The residue that stands out in this site is a lysine on the target: a long, positively charged side chain on a helix, with greasy residues close by. A binder has to answer the charge and the grease together. The target is isochorismatase from Bacillus coahuilensis, and the binder is a 63-residue minibinder. Every structure and every binding outcome below is computed; nothing here has been measured in the lab.

Target sequence: MKSSPKSYALLIIDCINSFQYKDGPLLRQRAKTIVSPILSLKEFAYEHKLPIIYVNDHYNLWKADLETIFEECKTPENKPFLEQLKPNDTDYFLIKPKHSAFYGTALHTLLHSKGIDTLIITGLVSNVCVLFSANDAFMRDFNVIVPSDSTVSLKDSDQEFALKMVNGTLGGQTPTCKELVISLSKGNT

Starting binder sequence: MDLLEEIEEILRRLSKRDASYLTHELIILYGYYQQNGDPEEYEEYLRKIKEEAKEWAEARRKQ

Here is the predicted structure of the unmutated complex.
């Protein structure tokens, strides 16, 4: 007996980021490693028509739109990061008031309207917004995938904690981006 | 088995809502430990969460 095909969405959390805060420069350097994995997942998502949803802190720009938030976050130091991960016209963009991508946002309604049952959660930072969002997804009965190389924290120990919580308490998966793409490609056959 | 793994095992016996609530508390506790952490205080709070999880699991079993 075969299970029903899973419906996936790609979440990209807090990647429009100025890094202008304590420890921001350190996070900016570490975040360079998630760019290529996230771009690979976006390419897979476009190829398979999976929704891509950016969910981003508003940084007290309550009246701003995506373009304004993007331009306000840009600095000479983070420009390569921001430009590579800039949302495309077909990507969804949501503003979150708190850590979790679900709290106070239209995310759940959007996912429901598209029949999504599985979330691929990426972005910044692993043990905070990413982990809080994964926990909220778990509570709402979404299957959770947090690719281990598409999210990062300030410290390796924070990263290890976040991935352990996803694998353990949330019953989610933490493959590398490469492993995930391979697995999803085979599951479509 | 370390204390966090013991808690995880108990949480699997709870509803997703209850497990998610206690997981939220673990995330907060971890953040507190990283900023101001005394290892013994961290462990004490983990044991309190574990006892709460055990009580919730027992209550559900009797329903």
């Amino acid at each position: 007996m075969k299970s029903s095909p899973k419906s996936y969405a790609l979440l990209i959390i807090d990647c429009i980021n100025s890094f202008q805060y304590k420890d921001g420069p350190l996070l900016r350097q570490r975040a360079k490693t998630i760019v290529s994995p996230i771009l690979s997942l976006k390419e897979f998502a476009y190829e398979h028509k999976l929704p891509i949803i950016y969910v981003n802190d508003h940084y007290n720009l309550w009246k701003a739109d995506l373009e304004t938030i993007f331009e306000e976050c840009k600095t000479p130091e983070n420009k390569p990061f921001l430009e590579q991960l800039k949302p495309n016209d077909t990507d969804y963009f949501l503003i979150k008031p708190k850590h979790s991508a679900f709290y106070g946002t239209a995310l759940h309604t959007l996912l429901h309207s598209k029949g999504i049952d599985t979330l691929i959660i990426t972005g910044l930072v692993s043990n905070v917004c990413v982990l809080f969002s994964a926990n909220d997804a778990f509570m709402r009965d979404f299957n959770v995938i947090v690719p281990s190389d598409s999210t990062v924290s300030l410290k390796d120990s924070d990263q290890e904690f976040a991935l352990k919580m996803v694998n353990g308490t949330l019953g989610g998966q933490t493959p590398t981006c490469k492993e995930l793409v391979i697995s999803l490609s085979k599951g479509n056959t | 088995m370390d204390l966090l793994e013991e808690i995880e095992e108990i949480l699997r016996r709870l509803s997703k809502r209850d497990a998610s609530y206690l997981t939220h508390e673990l995330i907060i506790l971890y953040g507190y430990y990283q900023q101001n952490g005394d290892p013994e205080e961290y462990e004490e709070y983990l044991r309190k969460i574990k006892e709460e999880a055990k009580e919730w699991a027992e209550a559900r079993r009797k329903q």

The lysine is the target's K164. In the starting model, the binder's D2 (in a loop) and E5 (helix 1) both form salt bridges with it, while L4 packs against the target's F161, K164 and M165. Helix 2 of the binder covers the rest. K16 pairs with D141, S20 hydrogen-bonds with N135, I27 and I28 lie against F132, and Y30 reaches D158. Each candidate below is compared with the reference, meaning the best design so far.

The first candidate carries K16E, L26D and I27F, all on helix 2. In this model, the three replacements together appear to leave the binder worse at binding the target. In the reference, K16 packs on F138 and pairs with D141, L26 packs on M165, and I27 packs on L131 and F132. The candidate's placement on the target is too uncertain to read new contacts from. The likeliest problem is E16, which would bring a negative charge towards the negative D141. The starting design stays the reference.

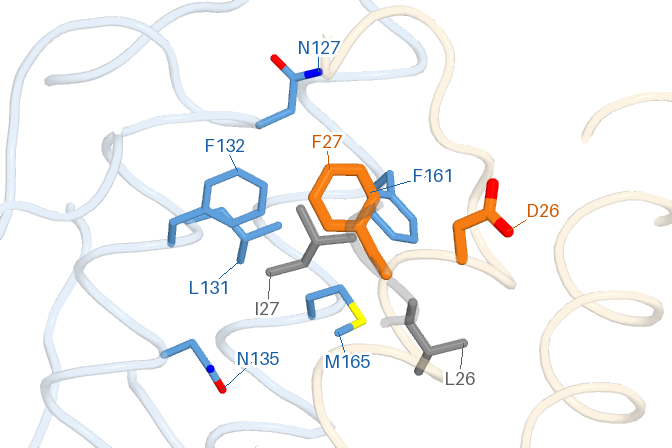
I27F and L26D on the binder, old side chains gray and new ones orange, with the target's N127, L131, F132, N135, F161 and M165 in blue. These views use one predicted model apiece and draw its polar contacts as dashes; the text goes by what most predictions agree on, which may be fewer bonds.

Next come K16R and Q34S, near the two ends of helix 2. The pair makes binding much stronger, according to the prediction. R16 keeps the salt bridge with D141 and the packing on F138, and its side chain adds hydrogen bonds to the backbone of F138 and F142. Q34 only grazes K155, S157 and D158, whereas S34 makes a backbone hydrogen bond to K155. Elsewhere, the binder's T23 gains a hydrogen bond to T169. Arginine can offer more hydrogen bonds than lysine for the same charge, which probably helps, though the two replacements aren't separated. Both are carried into the new reference.

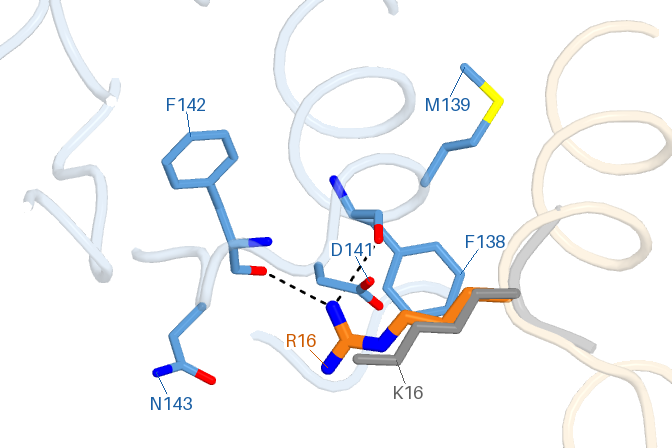
K16R on the binder, with the target's F138, M139, D141, F142 and N143.

Another candidate combines L4I on helix 1 with S20N, I28Y and Y30F on helix 2. Once these are made, the binder is predicted to grip the target far more loosely than the reference does. The reference has L4 on F161 and M165, S20 hydrogen-bonded to N135 through both backbone and side chain, and I28 on F132. Y30 packs on F161 and D158, and its side chain hydrogen-bonds with D158 and with the backbone of S157 and D158. The model can't settle how the changed binder sits, so the new contacts stay unknown. Phenylalanine lacks tyrosine's hydroxyl, so losing those hydrogen bonds at 30 may be part of the cost. The reference is unchanged.

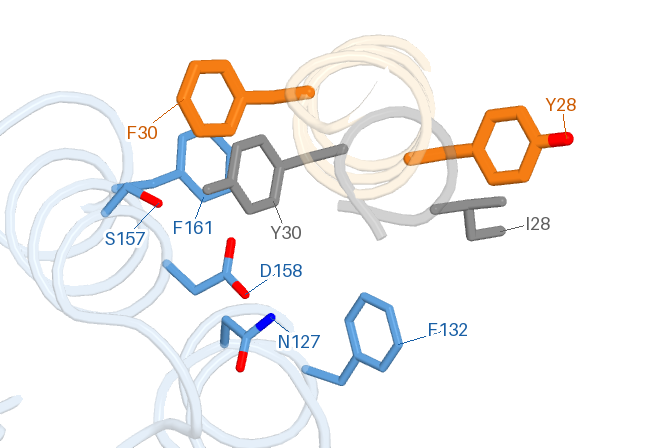
Y30F and I28Y on the binder, with the target's N127, F132, S157, D158 and F161.

D2S and L4D both fall at the K164 end of the interface. In this model, the two replacements appear to leave the binder far worse at binding the target. S2 has no charge to pair with K164 and hardly meets it. D4 has no lasting contact, where L4 packed on F161 and M165. The binder's E5 also loses its salt bridge with K164, E8 its packing on T169, and R16 its hydrogen bond to the backbone of F142. New packing by L3 on G168 and T169, and by S20 on F138, doesn't make up for this. A charged aspartate is probably a poor match for the greasy pair that L4 covers. The reference stays put.

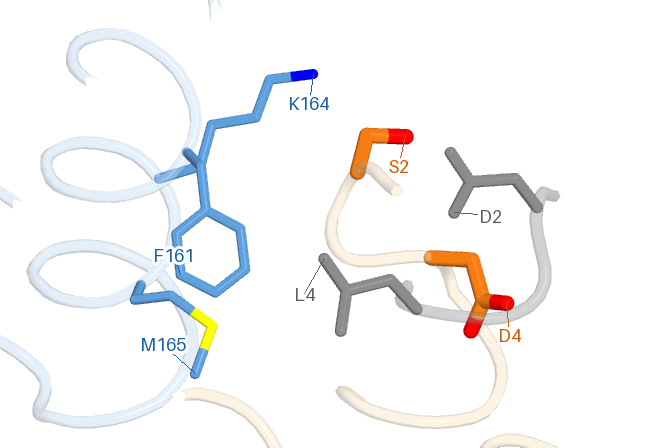
L4D and D2S on the binder, with the target's F161, K164 and M165.

D2W and S20L are tried together, one in the N-terminal loop and one on helix 2. The pair makes binding much weaker, as predicted. D2 has been pairing with K164, and S20 has been hydrogen-bonding with N135 and packing on M139. The modelled position of this candidate isn't reliable enough to say what W2 or L20 touches. One plausible cost is that tryptophan, though large, has no negative charge to offer K164. Which replacement does more harm can't be told. Neither is kept.

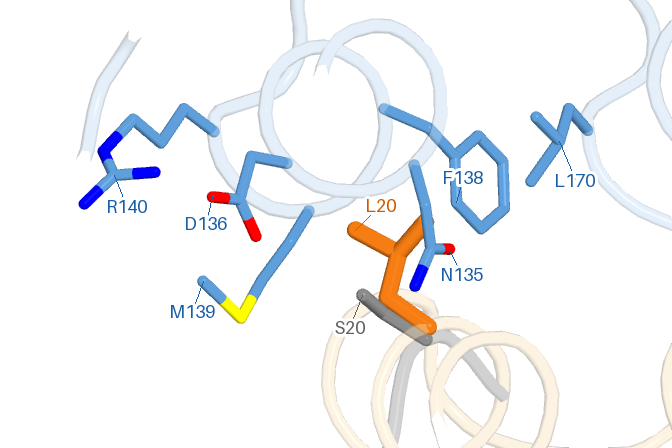
S20L on the binder, laid onto the earlier design's pose, with the target's N135, D136, F138, M139, R140 and L170.

The following candidate carries T23V, Y30H and G31I, all on helix 2. Once they are made, the binder is predicted to grip the target more tightly than the reference does. V23 gives up T23's hydrogen bond to T169 but packs on N135, M165, T169 and L170. H30 keeps a hydrogen bond to D158 and its packing on F161, while losing the bonds to the backbone of S157 and D158. G31 touches nothing steadily, but I31 packs on V128 and F132. The binder's L4 and L26 let go of M165, and E8 swaps packing on T169 for a hydrogen bond to it. The added greasy contact from V23 and I31 is the likely gain, though the three come as a set. All three join the reference.

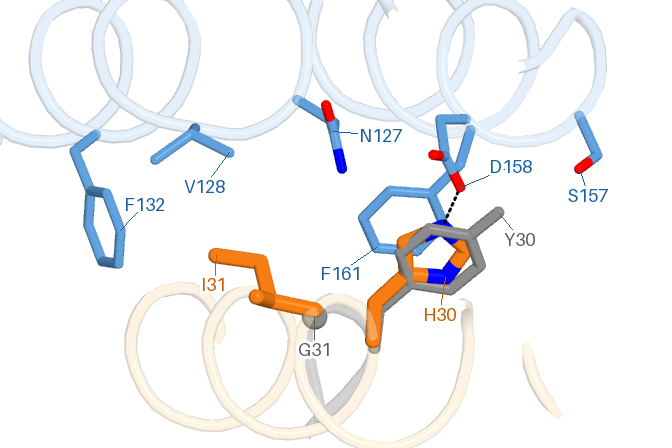
Y30H and G31I on the binder, with the target's N127, V128, F132, S157, D158 and F161.

E5D shortens an acid on helix 1, and I28E puts an acid on helix 2. In this model, the two replacements appear to leave the binder no better or worse at binding the target. D5 still forms the salt bridge with K164 but no longer packs on it, and E28 still packs on F132. The binder's E8 loses its hydrogen bond to T169. Keeping the negative charge opposite K164 may be why the shorter acid is tolerated. The reference keeps E5 and I28.

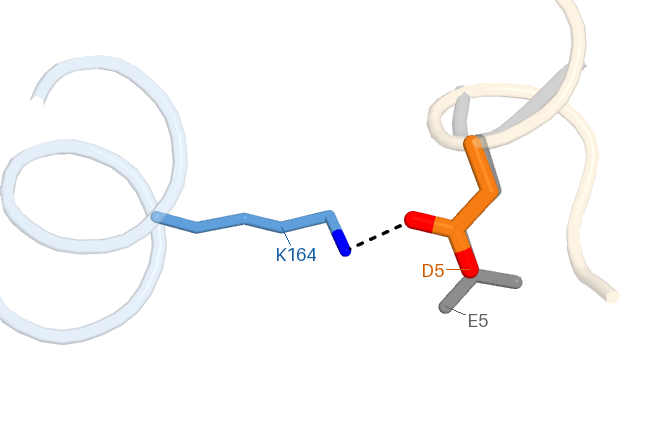
E5D on the binder, with the target's K164.

Then there is a set of four: S20D, V23P and I27M on helix 2, with Q35R in the loop just after it. Together they make binding much weaker in the prediction. In the reference, S20 hydrogen-bonds with N135 and packs on F138 and M139, V23 packs on N135, M165, T169 and L170, and I27 packs on L131 and F132. Q35 only skims K155. No trustworthy arrangement comes out for the changed binder. D20 would put a charge where S20 packs on F138 and M139, which may hurt, but the four can't be untangled. The reference doesn't move.

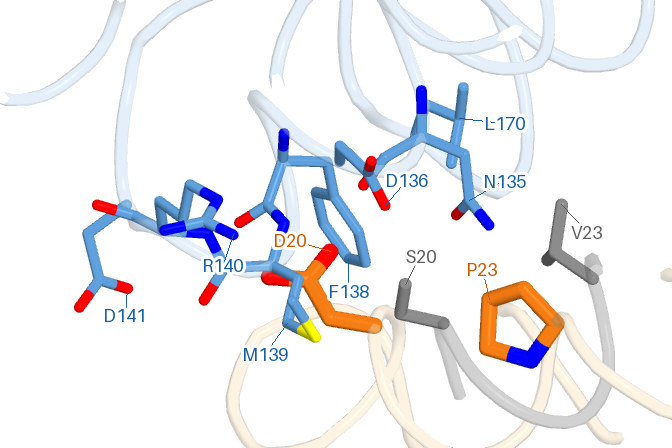
S20D and V23P on the binder, laid onto the earlier design's pose, with the target's N135, D136, F138, M139, R140, D141 and L170.

L11F on helix 1 is paired with S20P on helix 2. Once both are made, the binder is predicted to grip the target more loosely than the reference does. F11 packs on T169 just as L11 did. P20 keeps the backbone hydrogen bond to N135 and the packing on F138 and M139, but the side-chain hydrogen bonds to N135 are gone. The binder's E8 loses its hydrogen bond to T169 and V23 its packing on L170, while L26 gains packing on F161 and M165. Proline generally sits badly inside a helix, so P20 is the likelier culprit, without proof. Both replacements are dropped.

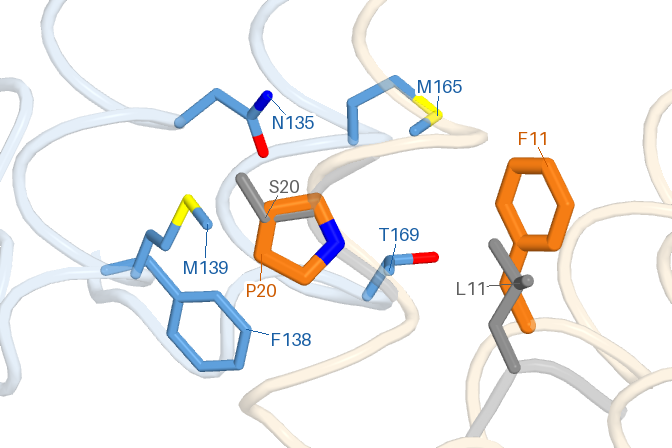
S20P and L11F on the binder, with the target's N135, F138, M139, M165 and T169.

The next set is L4R on helix 1 with A19L, I28V and S34D on helix 2. In this model, the four replacements appear to leave the binder far worse at binding the target. L4 packs on F161 and I28 on F132, A19 lies at the edge of F138, and S34 hydrogen-bonds with K155 through its backbone and with D158 through its side chain. The new binder has no dependable placement, so its contacts can't be compared. D34 would bring a negative charge towards D158, a probable source of repulsion. The reference holds.

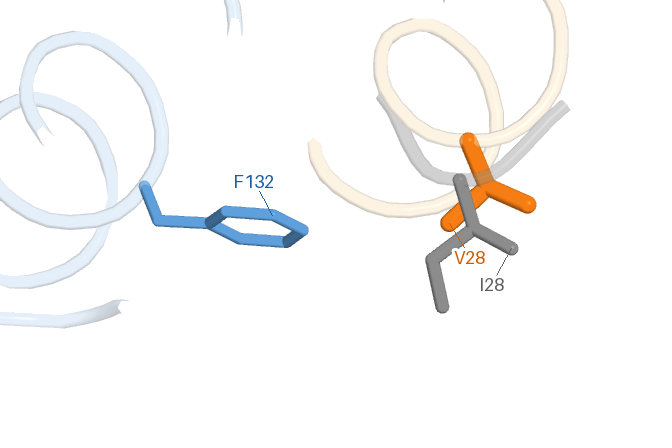
I28V on the binder, laid onto the earlier design's pose, with the target's F132.

L4F and L26E change one greasy residue for another on helix 1 and a greasy residue for an acid on helix 2. The pair makes binding no different, by the model's estimate. F4 packs on F161 as L4 did, and E26 packs on M165, which L26 only grazed. The binder's D2 regains a salt bridge with K164 and E8 packs on G168 and T169, but E8 loses its hydrogen bond to T169 and H30 loses the one to D158. F4 probably passes because it is still greasy. The reference keeps both leucines.

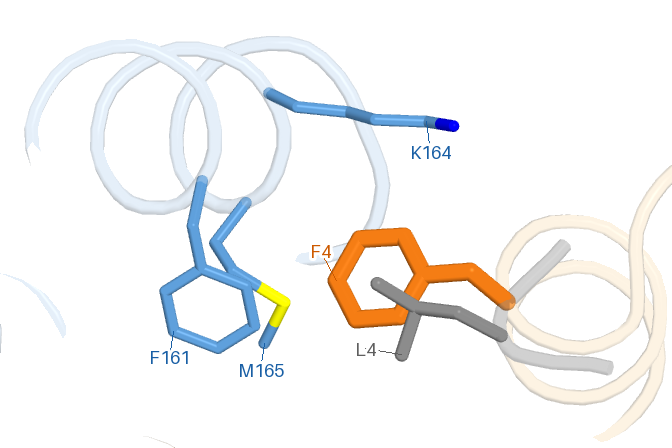
L4F on the binder, with the target's F161, K164 and M165.

E5L, H30N and S34E are made together. Once they are in place, the binder is predicted to grip the target more loosely than the reference does. L5 hardly touches K164, where E5 had a salt bridge. N30 looks respectable, hydrogen-bonding with N127 and D158 and still packing on F161. E34 packs on D158 but loses S34's hydrogen bonds to K155 and D158, and the binder's E8 also loses its bond to T169. Two negative charges side by side, E34 and D158, are a likely part of the loss. The reference stays as it is.

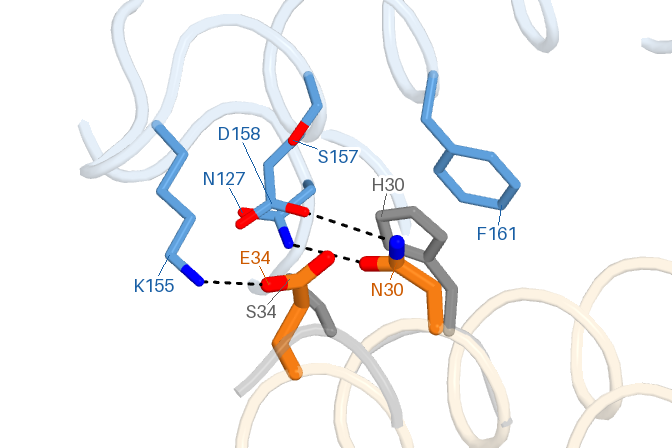
H30N and S34E on the binder, with the target's N127, K155, S157, D158 and F161.

Here E5D returns, alongside S20A and H24R on helix 2 and E44R on helix 3. In this model, the four replacements appear to leave the binder better at binding the target. D5 keeps the salt bridge with K164. A20 gives up the side-chain hydrogen bonds to N135 but keeps the backbone one, and still packs on F138 and M139. R24 packs on F132 as H24 did, and R44 touches nothing steadily. Meanwhile the binder's L4 packs on K164 and M165 as well as F161, and E8 gains a salt bridge with K164. That fuller contact around K164 may explain the gain, but no single replacement can claim it. All four go into the reference.

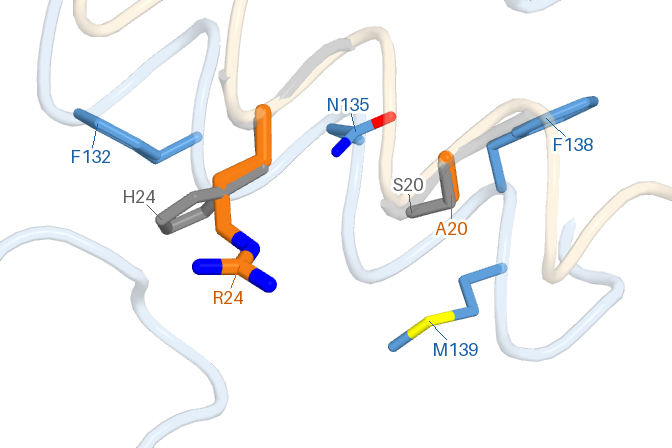
S20A and H24R on the binder, with the target's F132, N135, F138 and M139.

E8Q on helix 1 comes with I28E and H30R on helix 2 and E52D on helix 3. The set makes binding weaker, the model predicts. Q8 has no salt bridge with K164, though it packs there and hydrogen-bonds with the backbone of K164 and the side chain of T169. E28 still packs on F132. R30 gains a salt bridge with D158 and a hydrogen bond to the backbone of S157, and D52 makes no contact. The binder's R12 gains a hydrogen bond to the backbone of G168, while L4 loses M165 and A20 loses F138. Glutamine's missing charge opposite K164 is a reasonable suspect. None of the four is kept.

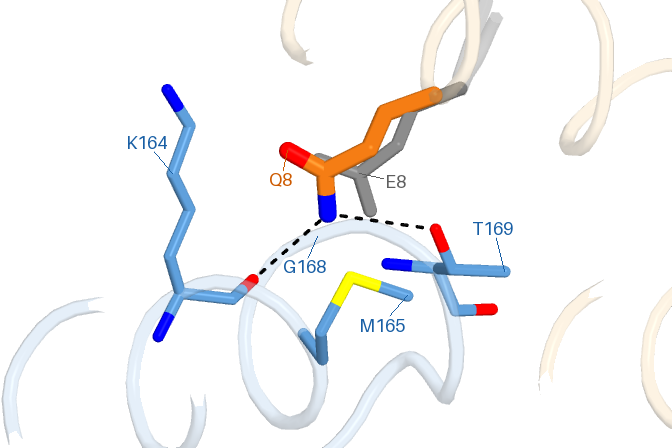
E8Q on the binder, with the target's K164, M165, G168 and T169.

R16K, V23I and S34P all sit on helix 2. Once they are made, the binder is predicted to grip the target far more loosely than the reference does. K16 keeps F138 and the salt bridge with D141 but loses the hydrogen bonds to the backbone of F138 and F142. I23 keeps N135, T169 and L170 but not M165. P34 has no steady contact at all. On helix 1, L4 loses M165, and E8 loses its salt bridge with K164 and its hydrogen bonds to T169, keeping only packing there; L26 does pick up M165. Proline has no hydroxyl to replace serine's bond to D158, which may account for some of the drop. The reference is untouched.

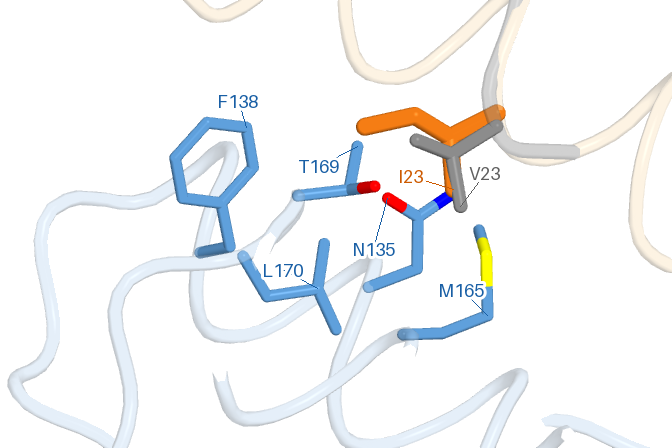
V23I on the binder, with the target's N135, F138, M165, T169 and L170.

L26M and H30L are both on helix 2. In this model, the two replacements appear to leave the binder far worse at binding the target. L26 only brushes F161 and M165, while H30 hydrogen-bonds with D158 and packs on F161. The computed placement is too shaky to show what replaces those contacts. Leucine's side chain can't hydrogen-bond with D158, so H30L is the more likely source of trouble. The reference carries on.

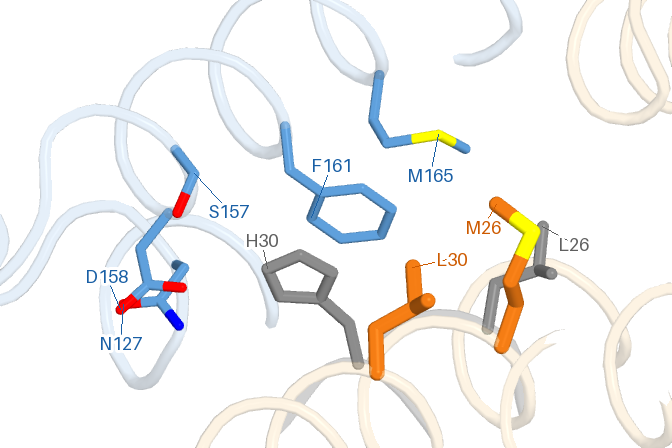
H30L and L26M on the binder, laid onto the earlier design's pose, with the target's N127, S157, D158, F161 and M165.

R24H reverses an earlier replacement, and Y45E and E51A alter helix 3. The three make binding no different in the prediction. H24 packs on F132 just as R24 does, and neither helix 3 position touches the target before or after. With the listed contacts unchanged, a flat result is unsurprising. The reference keeps R24, Y45 and E51.

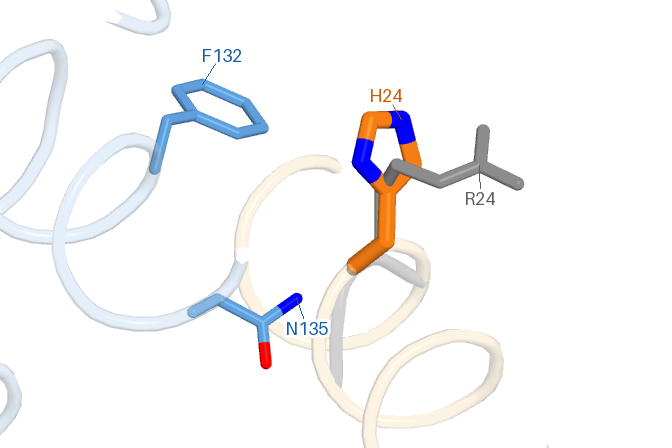
R24H on the binder, with the target's F132 and N135.

D5E and L11I on helix 1 are combined with V23N and I27L on helix 2. Once they are made, the binder is predicted to grip the target more loosely than the reference does. E5 keeps the salt bridge with K164 and packs on it too, I11 still packs on T169, and L27 still covers L131 and F132. N23 hydrogen-bonds with N135 and T169 and packs on M165, but no longer covers L170. The binder's L4 loses M165, and E8 loses both its salt bridge with K164 and its hydrogen bonds to T169. A19 gains F138 and L26 gains M165. Polar N23 probably suits this greasy patch less well than valine. All four are left out.

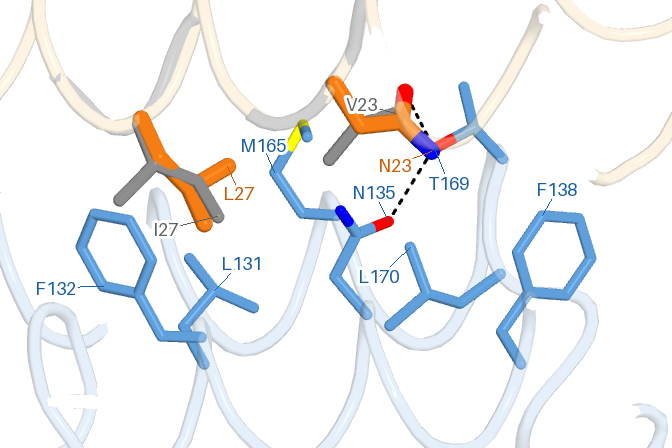
V23N and I27L on the binder, with the target's L131, F132, N135, F138, M165, T169 and L170.

The best design overall is therefore the one with E5D, S20A, H24R and E44R added to the earlier gains K16R, Q34S, T23V, Y30H and G31I. It is predicted to bind far better than the starting design.

Final binder sequence: MDLLDEIEEILRRLSRRDAAYLVRELIILHIYYSQNGDPEEYERYLRKIKEEAKEWAEARRKQ

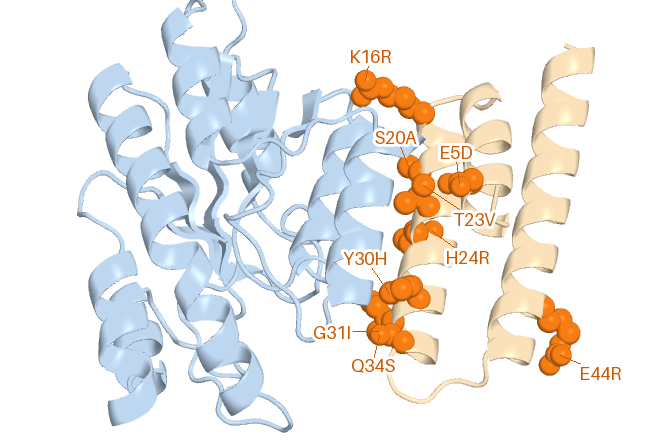
The whole final complex, target pale blue and binder pale orange, with the side chains that differ from the start shown as orange spheres.

So what does this target want? The predictions favor an acid at binder positions 5 and 8 to meet K164; aspartate and glutamate both pair with it from position 5. Position 4 wants a greasy side chain against F161 and M165: leucine or phenylalanine passes, while both sets with a charge there do badly. Position 16 wants arginine, for D141 and the backbone of F138 and F142. Lysine is a lesser substitute, and an acid is best avoided.

Further along helix 2, position 23 favors valine over M165 and L170, and 27 and 31 favor greasy residues near F132. Position 20 seems to want something small, since alanine is the only replacement there found in a winning set. Position 30 should hydrogen-bond with D158 while packing on F161, and position 34 does best with serine; acids there risk repelling D158, and proline loses the contacts. Positions 24 and 28 look more forgiving. Most of these replacements were tried in company, so treat each rule as a good first guess, not a settled fact.